# Nanobody variants against a Crb2 Tudor domain-containing protein

The target was a DNA repair protein Crb2 Tudor domain-containing protein from Planctomycetia.

Target sequence: MLRFLMLSMALLTTTSSMAADFEVGDSVLALWAPDNAFFVGTIVERSTTGYSIVFEDGDTATVAAAQVRKNDIKVDSKVMARWKDGSFYPGTVAKVVGRALYIHYDDGDKGWAPWSWIAVK

Starting nanobody, numbered sequentially: QVQLVESGGGLVQAGDSLTLSCAASGRIDSTYAFGWFRQHPGKEREFVASILWSSGYTYYADSVKGRFTISRDDVKNMVYLQMNSLKPEDTAVYYCAAGRSRLSLIVPENYDYWGQGTQVTVSS

Modelled complex:
């Protein structure tokens, strides 16, 4: 009876590792704390405390593993996208062509944006 | 806390150039964006230009694009606005601002720190 409980506890401890969820070079969505929003970046270092990120706009941050998501932005994704006035507005991804996205903004405007102009709430 | 002091304003003729400076001091780090705003007589502050400190990426209002250049000196903690081909409609008080928001660089309320302003007057 006691040996069953110890086996169950051992099995639970082997599946909890979060190490190596992302690798150096991965394209990710990482939290920018001042906006409470995720921006596109690249993992450039792993550490015991999380990941070092270089964002598409050149900013950097060190973030915890929980503050990094897979970059799964694709056609039909809901995003915040920068407009030519420098601010971000809600829209939907209509096309992805290499380093560029075509955005249908919720207000009816449309335009191409680079990855540095993309965020997710 | 960050403190910002503008300088370099003055009276110039249409077509002239002028460089504004913003001296930043205090607890500055690479997460800041710095912006220039201007306030025309009787109007609200409007966005002119911004620079992300760490990357050096810049953004401009349409009315100044091609004429104004924002830059920084990270050794001296200075932000500059080079204003070329000045027009009478550029007459305003120019303010330096600093904040950490990336979602809205054009909204004054998203900037946490402000200088006292420097007057630019462009006569025709």
């Amino acid at each position: 009876m006691l040996r069953f409980l110890m086996l169950s506890m051992a099995l639970l401890t082997t599946t909890s590792s979060m190490a190596a969820d992302f690798e150096v070079g991965d394209s990710v969505l990482a939290l920018w704390a001042p906006d409470n929003a995720f921006f596109v970046g690249t993992i450039v270092e792993r550490s015991t405390t999380g990941y070092s990120i270089v964002f598409e706009d050149g900013d950097t941050a060190t973030v915890a593993a929980a503050q990094v998501r897979k970059n799964d932005i694709k056609v039909d994704s809901k995003v915040m996208a920068r407009w030519k006035d420098g601010s971000f507005y809600p829209g939907t991804v209509a096309k992805v062509v290499g380093r560029a996205l075509y955005i249908h903004y919720d207000d009816g405007d449309k335009g191409w944006a680079p990855w540095s102009w993309i965020a997710v709430k | 806390q960050v403190q910002l002091v503008e300088s370099g304003g003055g009276l110039v003729q249409a077509g002239d150039s002028l460089t504004l400076s913003c001296a930043a001091s205090g607890r500055i780090d690479s997460t800041y964006a710095f912006g220039w705003f201007r306030q025309h007589p009787g109007k609200e502050r409007e966005f002119v230009a911004s620079i992300l400190w760490s990357s050096g990426y810049t953004y401009y209002a349409d009315s100044v694009k091609g004429r104004f250049t924002i830059s920084r000196d990270d050794v001296k903690n200075m932000v500059y606005l080079q204003m070329n081909s000045l027009k009478p409609e550029d007459t305003a008080v120019y303010y330096c601002a600093a904040g950490r928001s990336r979602l809205s660089l054009i909204v004054p309320e998203n900037y946490d720190y402000w200088g006292q302003g420097t007057q630019v007057t462009v006569s025709s």

All structures and effects described here were computed rather than measured.

## 1. Y57R, Y59L and L103G

In the binder's CDR2, Tyr57 rested on target Asp57 and Tyr59 on target Arg82. Leu103 in CDR3 lay against target Asp35, Phe39 and Phe88, with backbone hydrogen bonds to Asp35 and Phe88. The variant was a far poorer predicted binder and could not be placed reliably. Glycine may have emptied a hydrophobic site, though the CDR2 replacements could also have contributed.

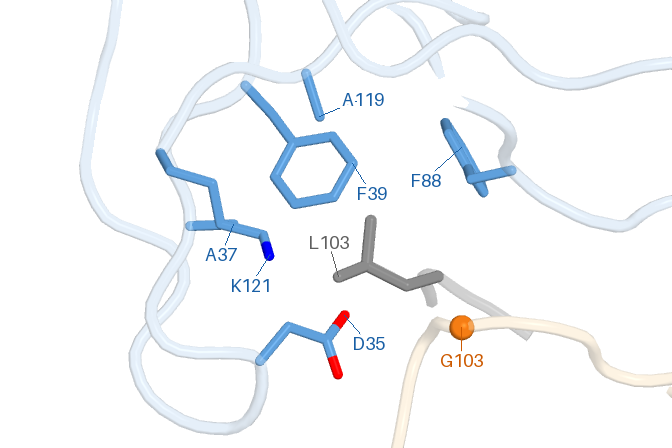
L103G near target Asp35, Phe39 and Phe88, with the old side chain gray, the new one orange and the target blue. Only one of the repeated predictions is pictured each time, with dashes for its possible hydrogen bonds; some don't hold up in repeat predictions, and the text doesn't count them.

## 2. R102Y and I106Q

In CDR3, Arg102 lay against target Trp32 and Phe39, formed a salt bridge with Asp59 and hydrogen-bonded to Asp35 through its backbone. Binder Ile106 contacted target Asp85 and Ser87. The calculation strongly disfavored the pair, yielding no dependable complex. Losing the positive charge beside Asp59 was a plausible cause.

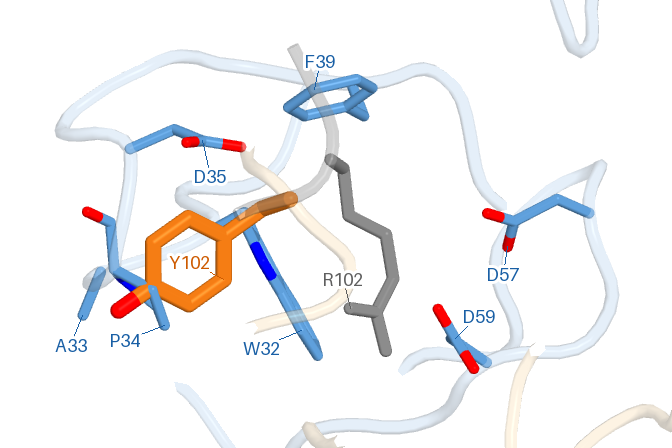
R102Y overlaid on the earlier pose, near target Trp32, Phe39 and Asp59.

## 3. R100D, R102N and L105S

Besides Arg102, this variant replaced Arg100, which touched target Pro34 and made a backbone hydrogen bond to Trp32, and Leu105, which grazed target Arg82, Gly86 and Ser87. It was computed to be highly unfavorable, with an uncertain binding mode. Removing both arginines and adding an aspartate probably suited this acidic surface poorly.

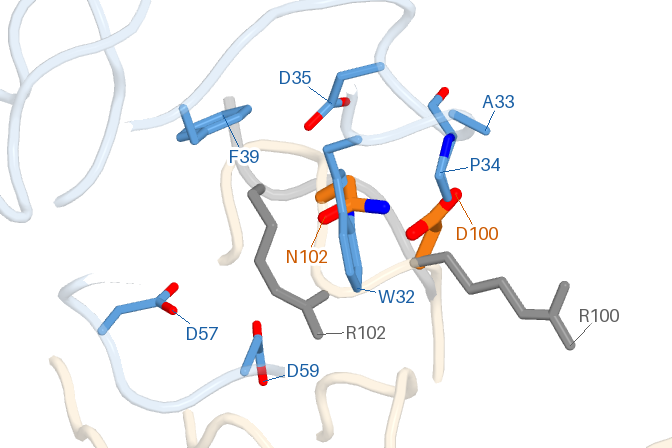
R100D and R102N overlaid on the earlier pose, near target Trp32, Pro34 and Asp59.

## 4. S101H and R102K

Binder Ser101 hydrogen-bonded to target Asp35, next to Arg102 and its salt bridge with Asp59. The variant was a better predicted binder and became the incumbent. His101 packed against Asp35 and hydrogen-bonded to the Pro34 backbone. Lys102 stayed on Trp32 and paired with both target Asp57 and Asp59. Its compact charged tip may have fitted between the acids better, but neither replacement was tested alone.

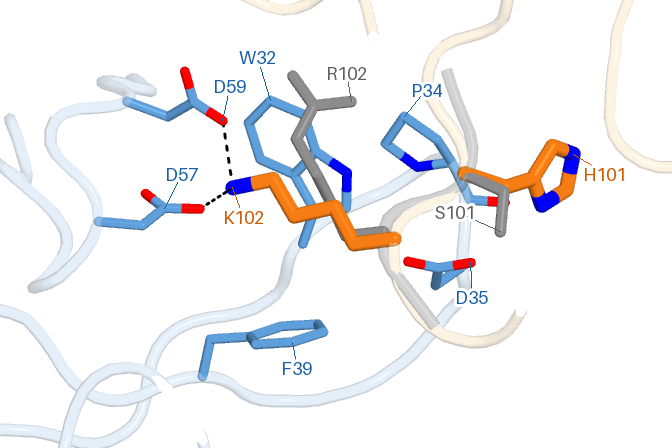
S101H and R102K near target Trp32, Pro34, Asp35, Asp57 and Asp59.

## 5. L103I, S104L and I106D

Leu103 sat against target Asp35, Ala37, Phe39 and Phe88, while binder Ser104 and Ile106 only brushed the area around target Ser87. The replacements were predicted to be very harmful, leaving the complex unresolved. Isoleucine branches close to the backbone and may have fitted the leucine site badly, though the other replacements clouded that reading.

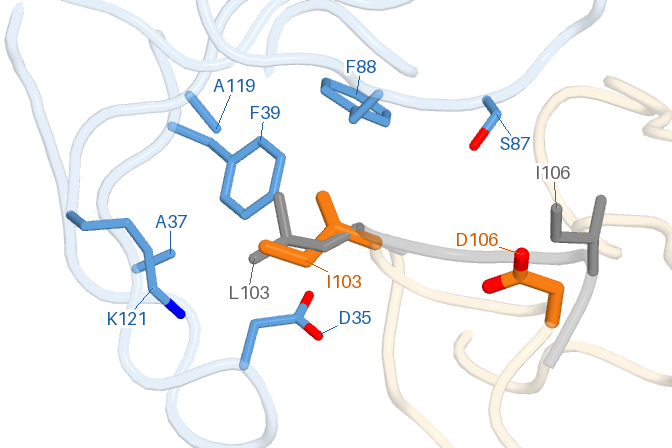
L103I and I106D near target Phe39, Ser87 and Phe88.

## 6. S30R, H101E and L103V

Ser30 in CDR1 grazed target Asp59, His101 engaged Pro34 and Asp35, and Leu103 lay against Phe39 and Phe88. This variant was expected to be a much weaker binder, and its placement was unreliable. Glutamate may have repelled Asp35, and valine may have been too short for the phenylalanines.

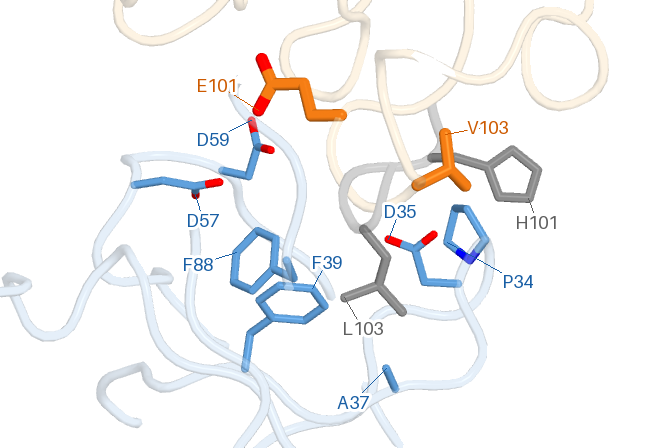
H101E and L103V overlaid on the earlier pose, near target Asp35, Phe39 and Phe88.

## 7. L52S

Leu52 in CDR2 made only glancing contact with target Arg82. The replacement was computed to be favorable and was carried forward. Ser52 had no persistent target contact, so the gain lacked a direct explanation. A polar residue may have suited these charged surroundings better.

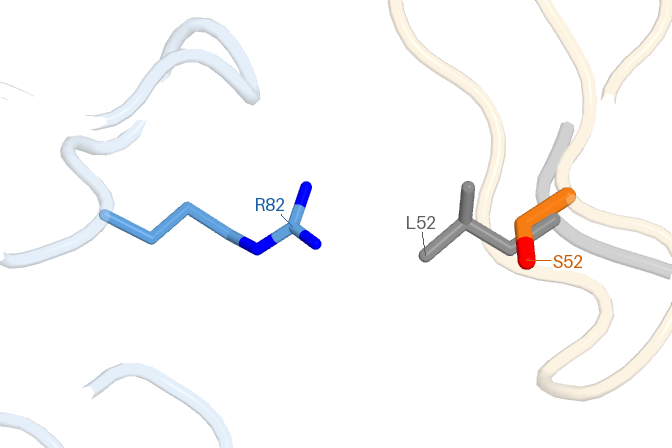
L52S near target Arg82.

## 8. Y59Q

Binder Tyr59 hydrogen-bonded to target Arg82 and lay against Arg82, Asp85 and Gly86. The replacement was predicted to be harmless but no improvement, so the incumbent stayed. Gln59 hydrogen-bonded to Ser87 and the Asp85 backbone, while binder Tyr57 picked up contact with Arg82. The new interactions apparently balanced those lost.

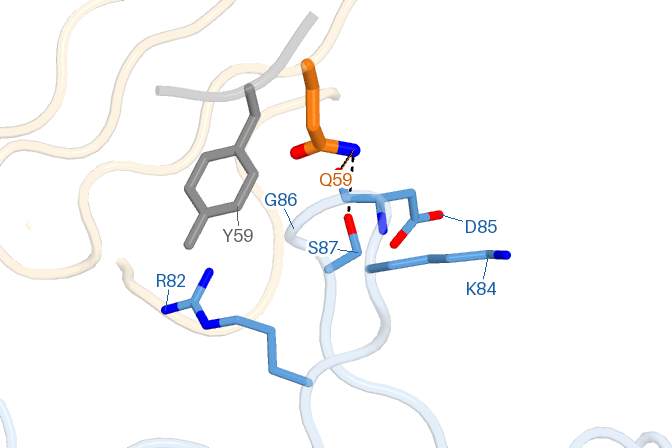
Y59Q near target Arg82, Asp85, Gly86 and Ser87.

## 9. K102R, L103R and L105V

Lys102 bridged target Asp57 and Asp59, Leu103 touched Phe39, Phe88 and Lys121, and Leu105 skimmed the Gly86 region. The calculation heavily disfavored the variant and found no trustworthy arrangement. Arg102 had been accommodated in the starting design, so suspicion fell more on Arg103, a positive charge at a hydrophobic site near target Lys121.

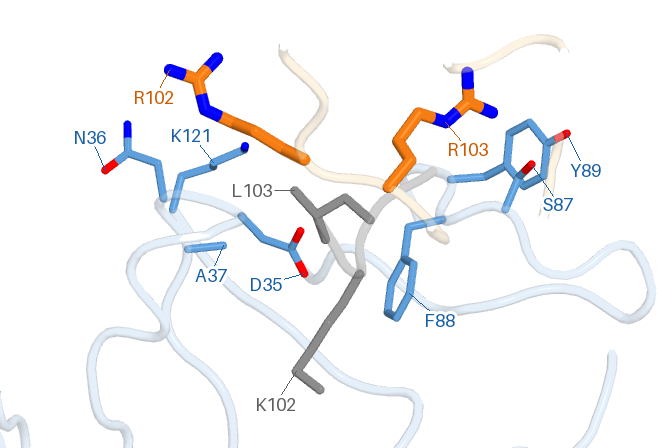
L103R and K102R, with target Asp35, Phe88 and Lys121.

## 10. H101N and K102R

His101 contacted target Pro34 and Asp35, and Lys102 lay against Trp32 and Phe39 while pairing with the aspartates. The variant was a far poorer predicted binder, with no settled orientation. It gave up both replacements from variant 4, but the size of the drop was unexplained, since Arg102 had been tolerated beside Ser101.

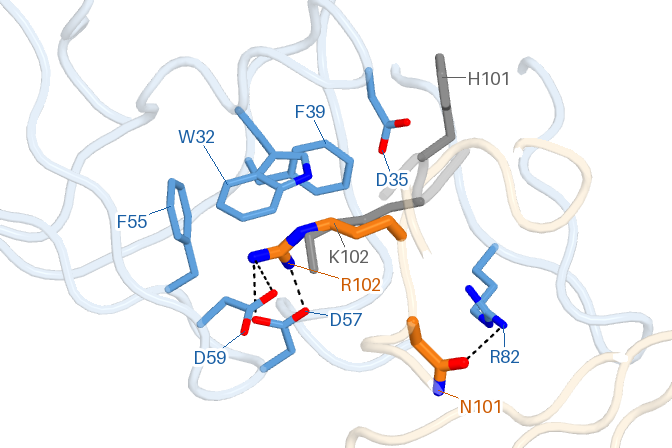
H101N and K102R near target Trp32, Asp35, Asp57 and Asp59.

## 11. S30N, S54L and K102Q

All three original residues met target Asp59: Ser30 lightly, Ser54 in CDR2 by a hydrogen bond, and Lys102 by a salt bridge. The combination was computed to be strongly unfavorable and gave no credible complex. Leucine lacks the hydroxyl and glutamine the charge, which probably left Asp59 short of partners.

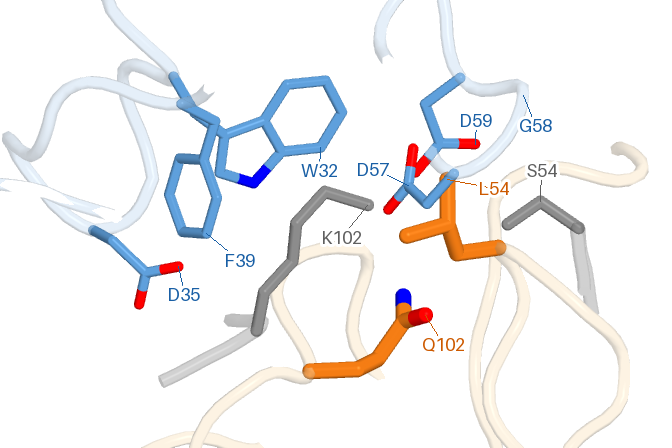
S54L and K102Q overlaid on the earlier pose, near target Asp57, Gly58 and Asp59.

## 12. K102Y and I106T

Lys102 occupied the aromatic, acidic site around target Trp32 and Asp59, whereas Ile106 only grazed Ser87. A much weaker binder was expected from this pair, and its position remained uncertain. As in variant 2, an aromatic ring seemed no substitute for the positive charge, although position 106 changed both times.

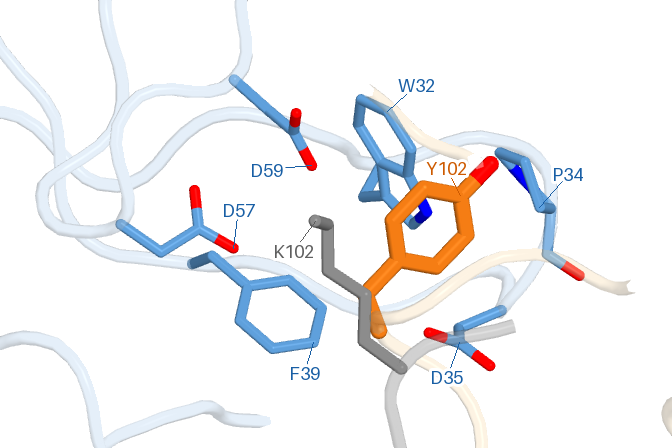
K102Y overlaid on the earlier pose, near target Trp32, Phe39, Asp57 and Asp59.

## 13. S52R, Y59Q and G99S

Neither Ser52 nor Gly99 in CDR3 had a lasting target contact, while Tyr59 engaged target Arg82, Asp85 and Gly86. The calculation favored this variant, which became the incumbent. Gln59 again bonded to Asp85 and Ser87, Arg52 brushed Gly86, and Ser99 made no regular contact. Y59Q alone had been neutral, so the gain probably involved the other replacements, though the contacts did not show how.

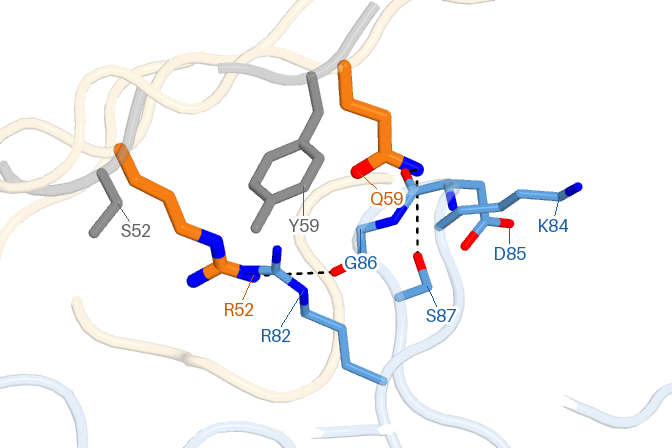
S52R and Y59Q near target Arg82, Asp85, Gly86 and Ser87.

## 14. T31N and R52Q

Thr31 in CDR1 rested on target Trp32 and Asp59, and Arg52 lightly touched Gly86. The pair was predicted to be helpful and was kept. Asn31 retained the packing and added a hydrogen bond to the target Thr60 backbone, while Gln52 grazed target Asp57.

In CDR2, Ser54 gained contact with target Gly58, Ser55 a backbone-to-backbone bond with target Asp57, and Tyr57 a hydrogen bond to target Ser116. His101 lost its bond to Pro34, and Leu103 its backbone bond to Phe88. The gains in CDR1 and CDR2 apparently outweighed these losses.

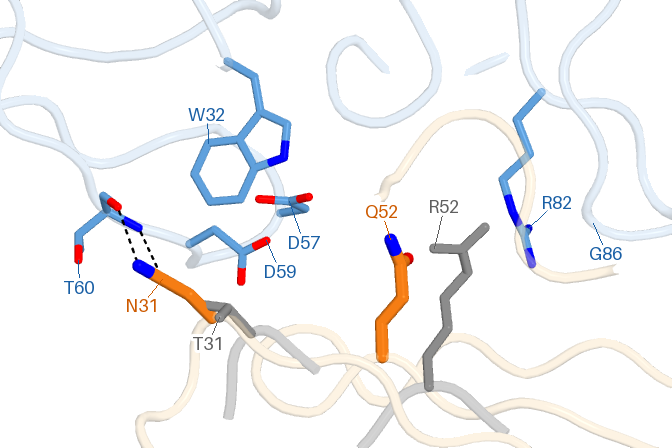
T31N and R52Q near target Trp32, Asp57, Asp59, Thr60 and Gly86.

## 15. N31T and I106L

Asn31 contacted target Trp32, Asp59 and Thr60, and Ile106 skimmed Ser87. The variant was a poorer predicted binder. Thr31 kept only the Trp32 contact, and the CDR2 gains of variant 14 vanished, although Gln52 now bonded to target Arg82 and Leu103 regained its bond to Phe88. Leu106 was as peripheral as isoleucine, which pointed to losing Asn31 as the likelier cause.

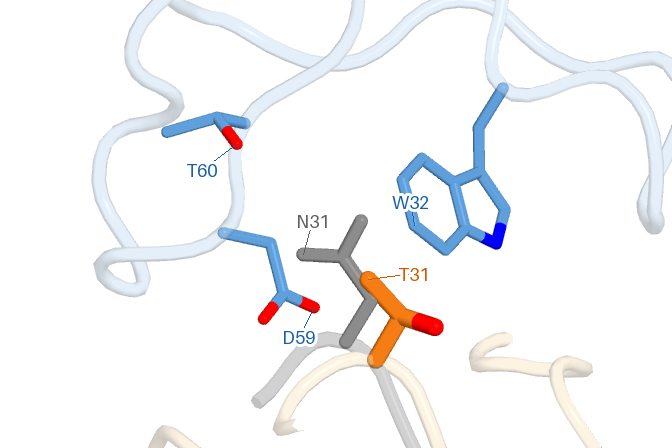
N31T near target Trp32, Asp59 and Thr60.

## 16. N31V, T58N and K102V

Asn31 bonded to target Thr60, Thr58 in CDR2 bonded through its backbone to target Arg82, and Lys102 paired with target Asp57 and Asp59. The replacements were computed to be very unfavorable, and no reliable complex emerged. Valine could supply neither the side-chain hydrogen bond nor the salt bridges, which probably explained much of the loss.

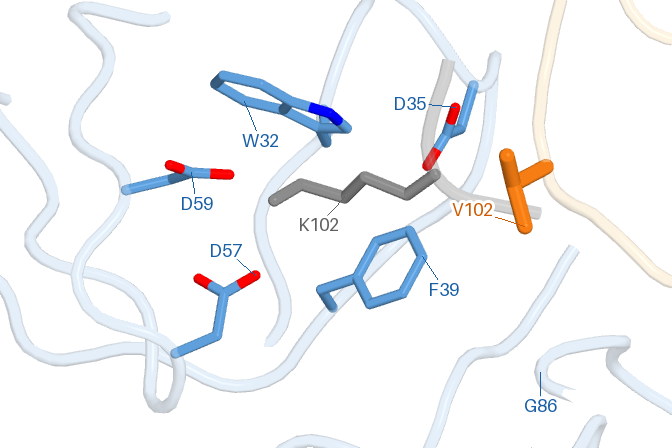
K102V near target Trp32, Phe39, Asp57 and Asp59.

## What the predictions favored

Variant 14 was the best design and a far better predicted binder than the start, with a confidently modelled interface. It carried T31N, L52Q, Y59Q, G99S, S101H and R102K.

Final sequence: QVQLVESGGGLVQAGDSLTLSCAASGRIDSNYAFGWFRQHPGKEREFVASIQWSSGYTQYADSVKGRFTISRDDVKNMVYLQMNSLKPEDTAVYYCAASRHKLSLIVPENYDYWGQGTQVTVSS

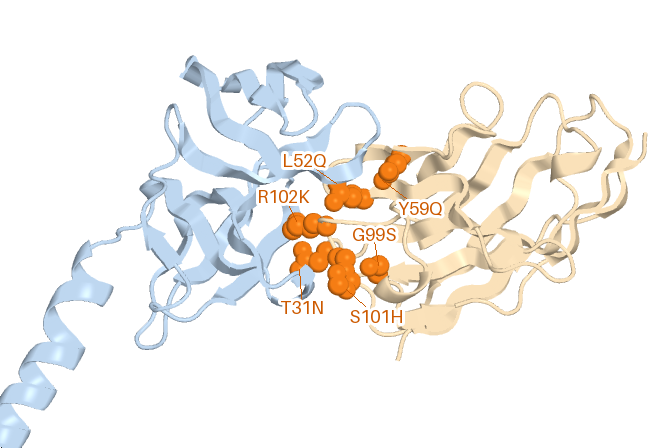
The final complex, with the target pale blue, the binder pale orange and side chains that differ from the start as orange spheres.

In CDR3, the predictions favored a positive residue at 102, against target Trp32 and Phe39 and paired with Asp57 and Asp59. Lysine, introduced together with His101 beside Asp35, did best. They also favored Leu103 against Phe39 and Phe88, with Arg100 retained at Trp32 and Pro34.

Around this core, they favored polar side chains: Asn31 reaching target Thr60, Ser54 bonding to Asp59, and Tyr57 bonding to Ser116. Binder position 59 accepted tyrosine or glutamine, and position 52 accepted several polar residues while making little contact.

The calculation strongly disfavored every variant that removed the charge at 102, replaced Leu103, or put an acid at 100 or 101. Each carried other replacements too, so these were patterns to avoid rather than isolated effects.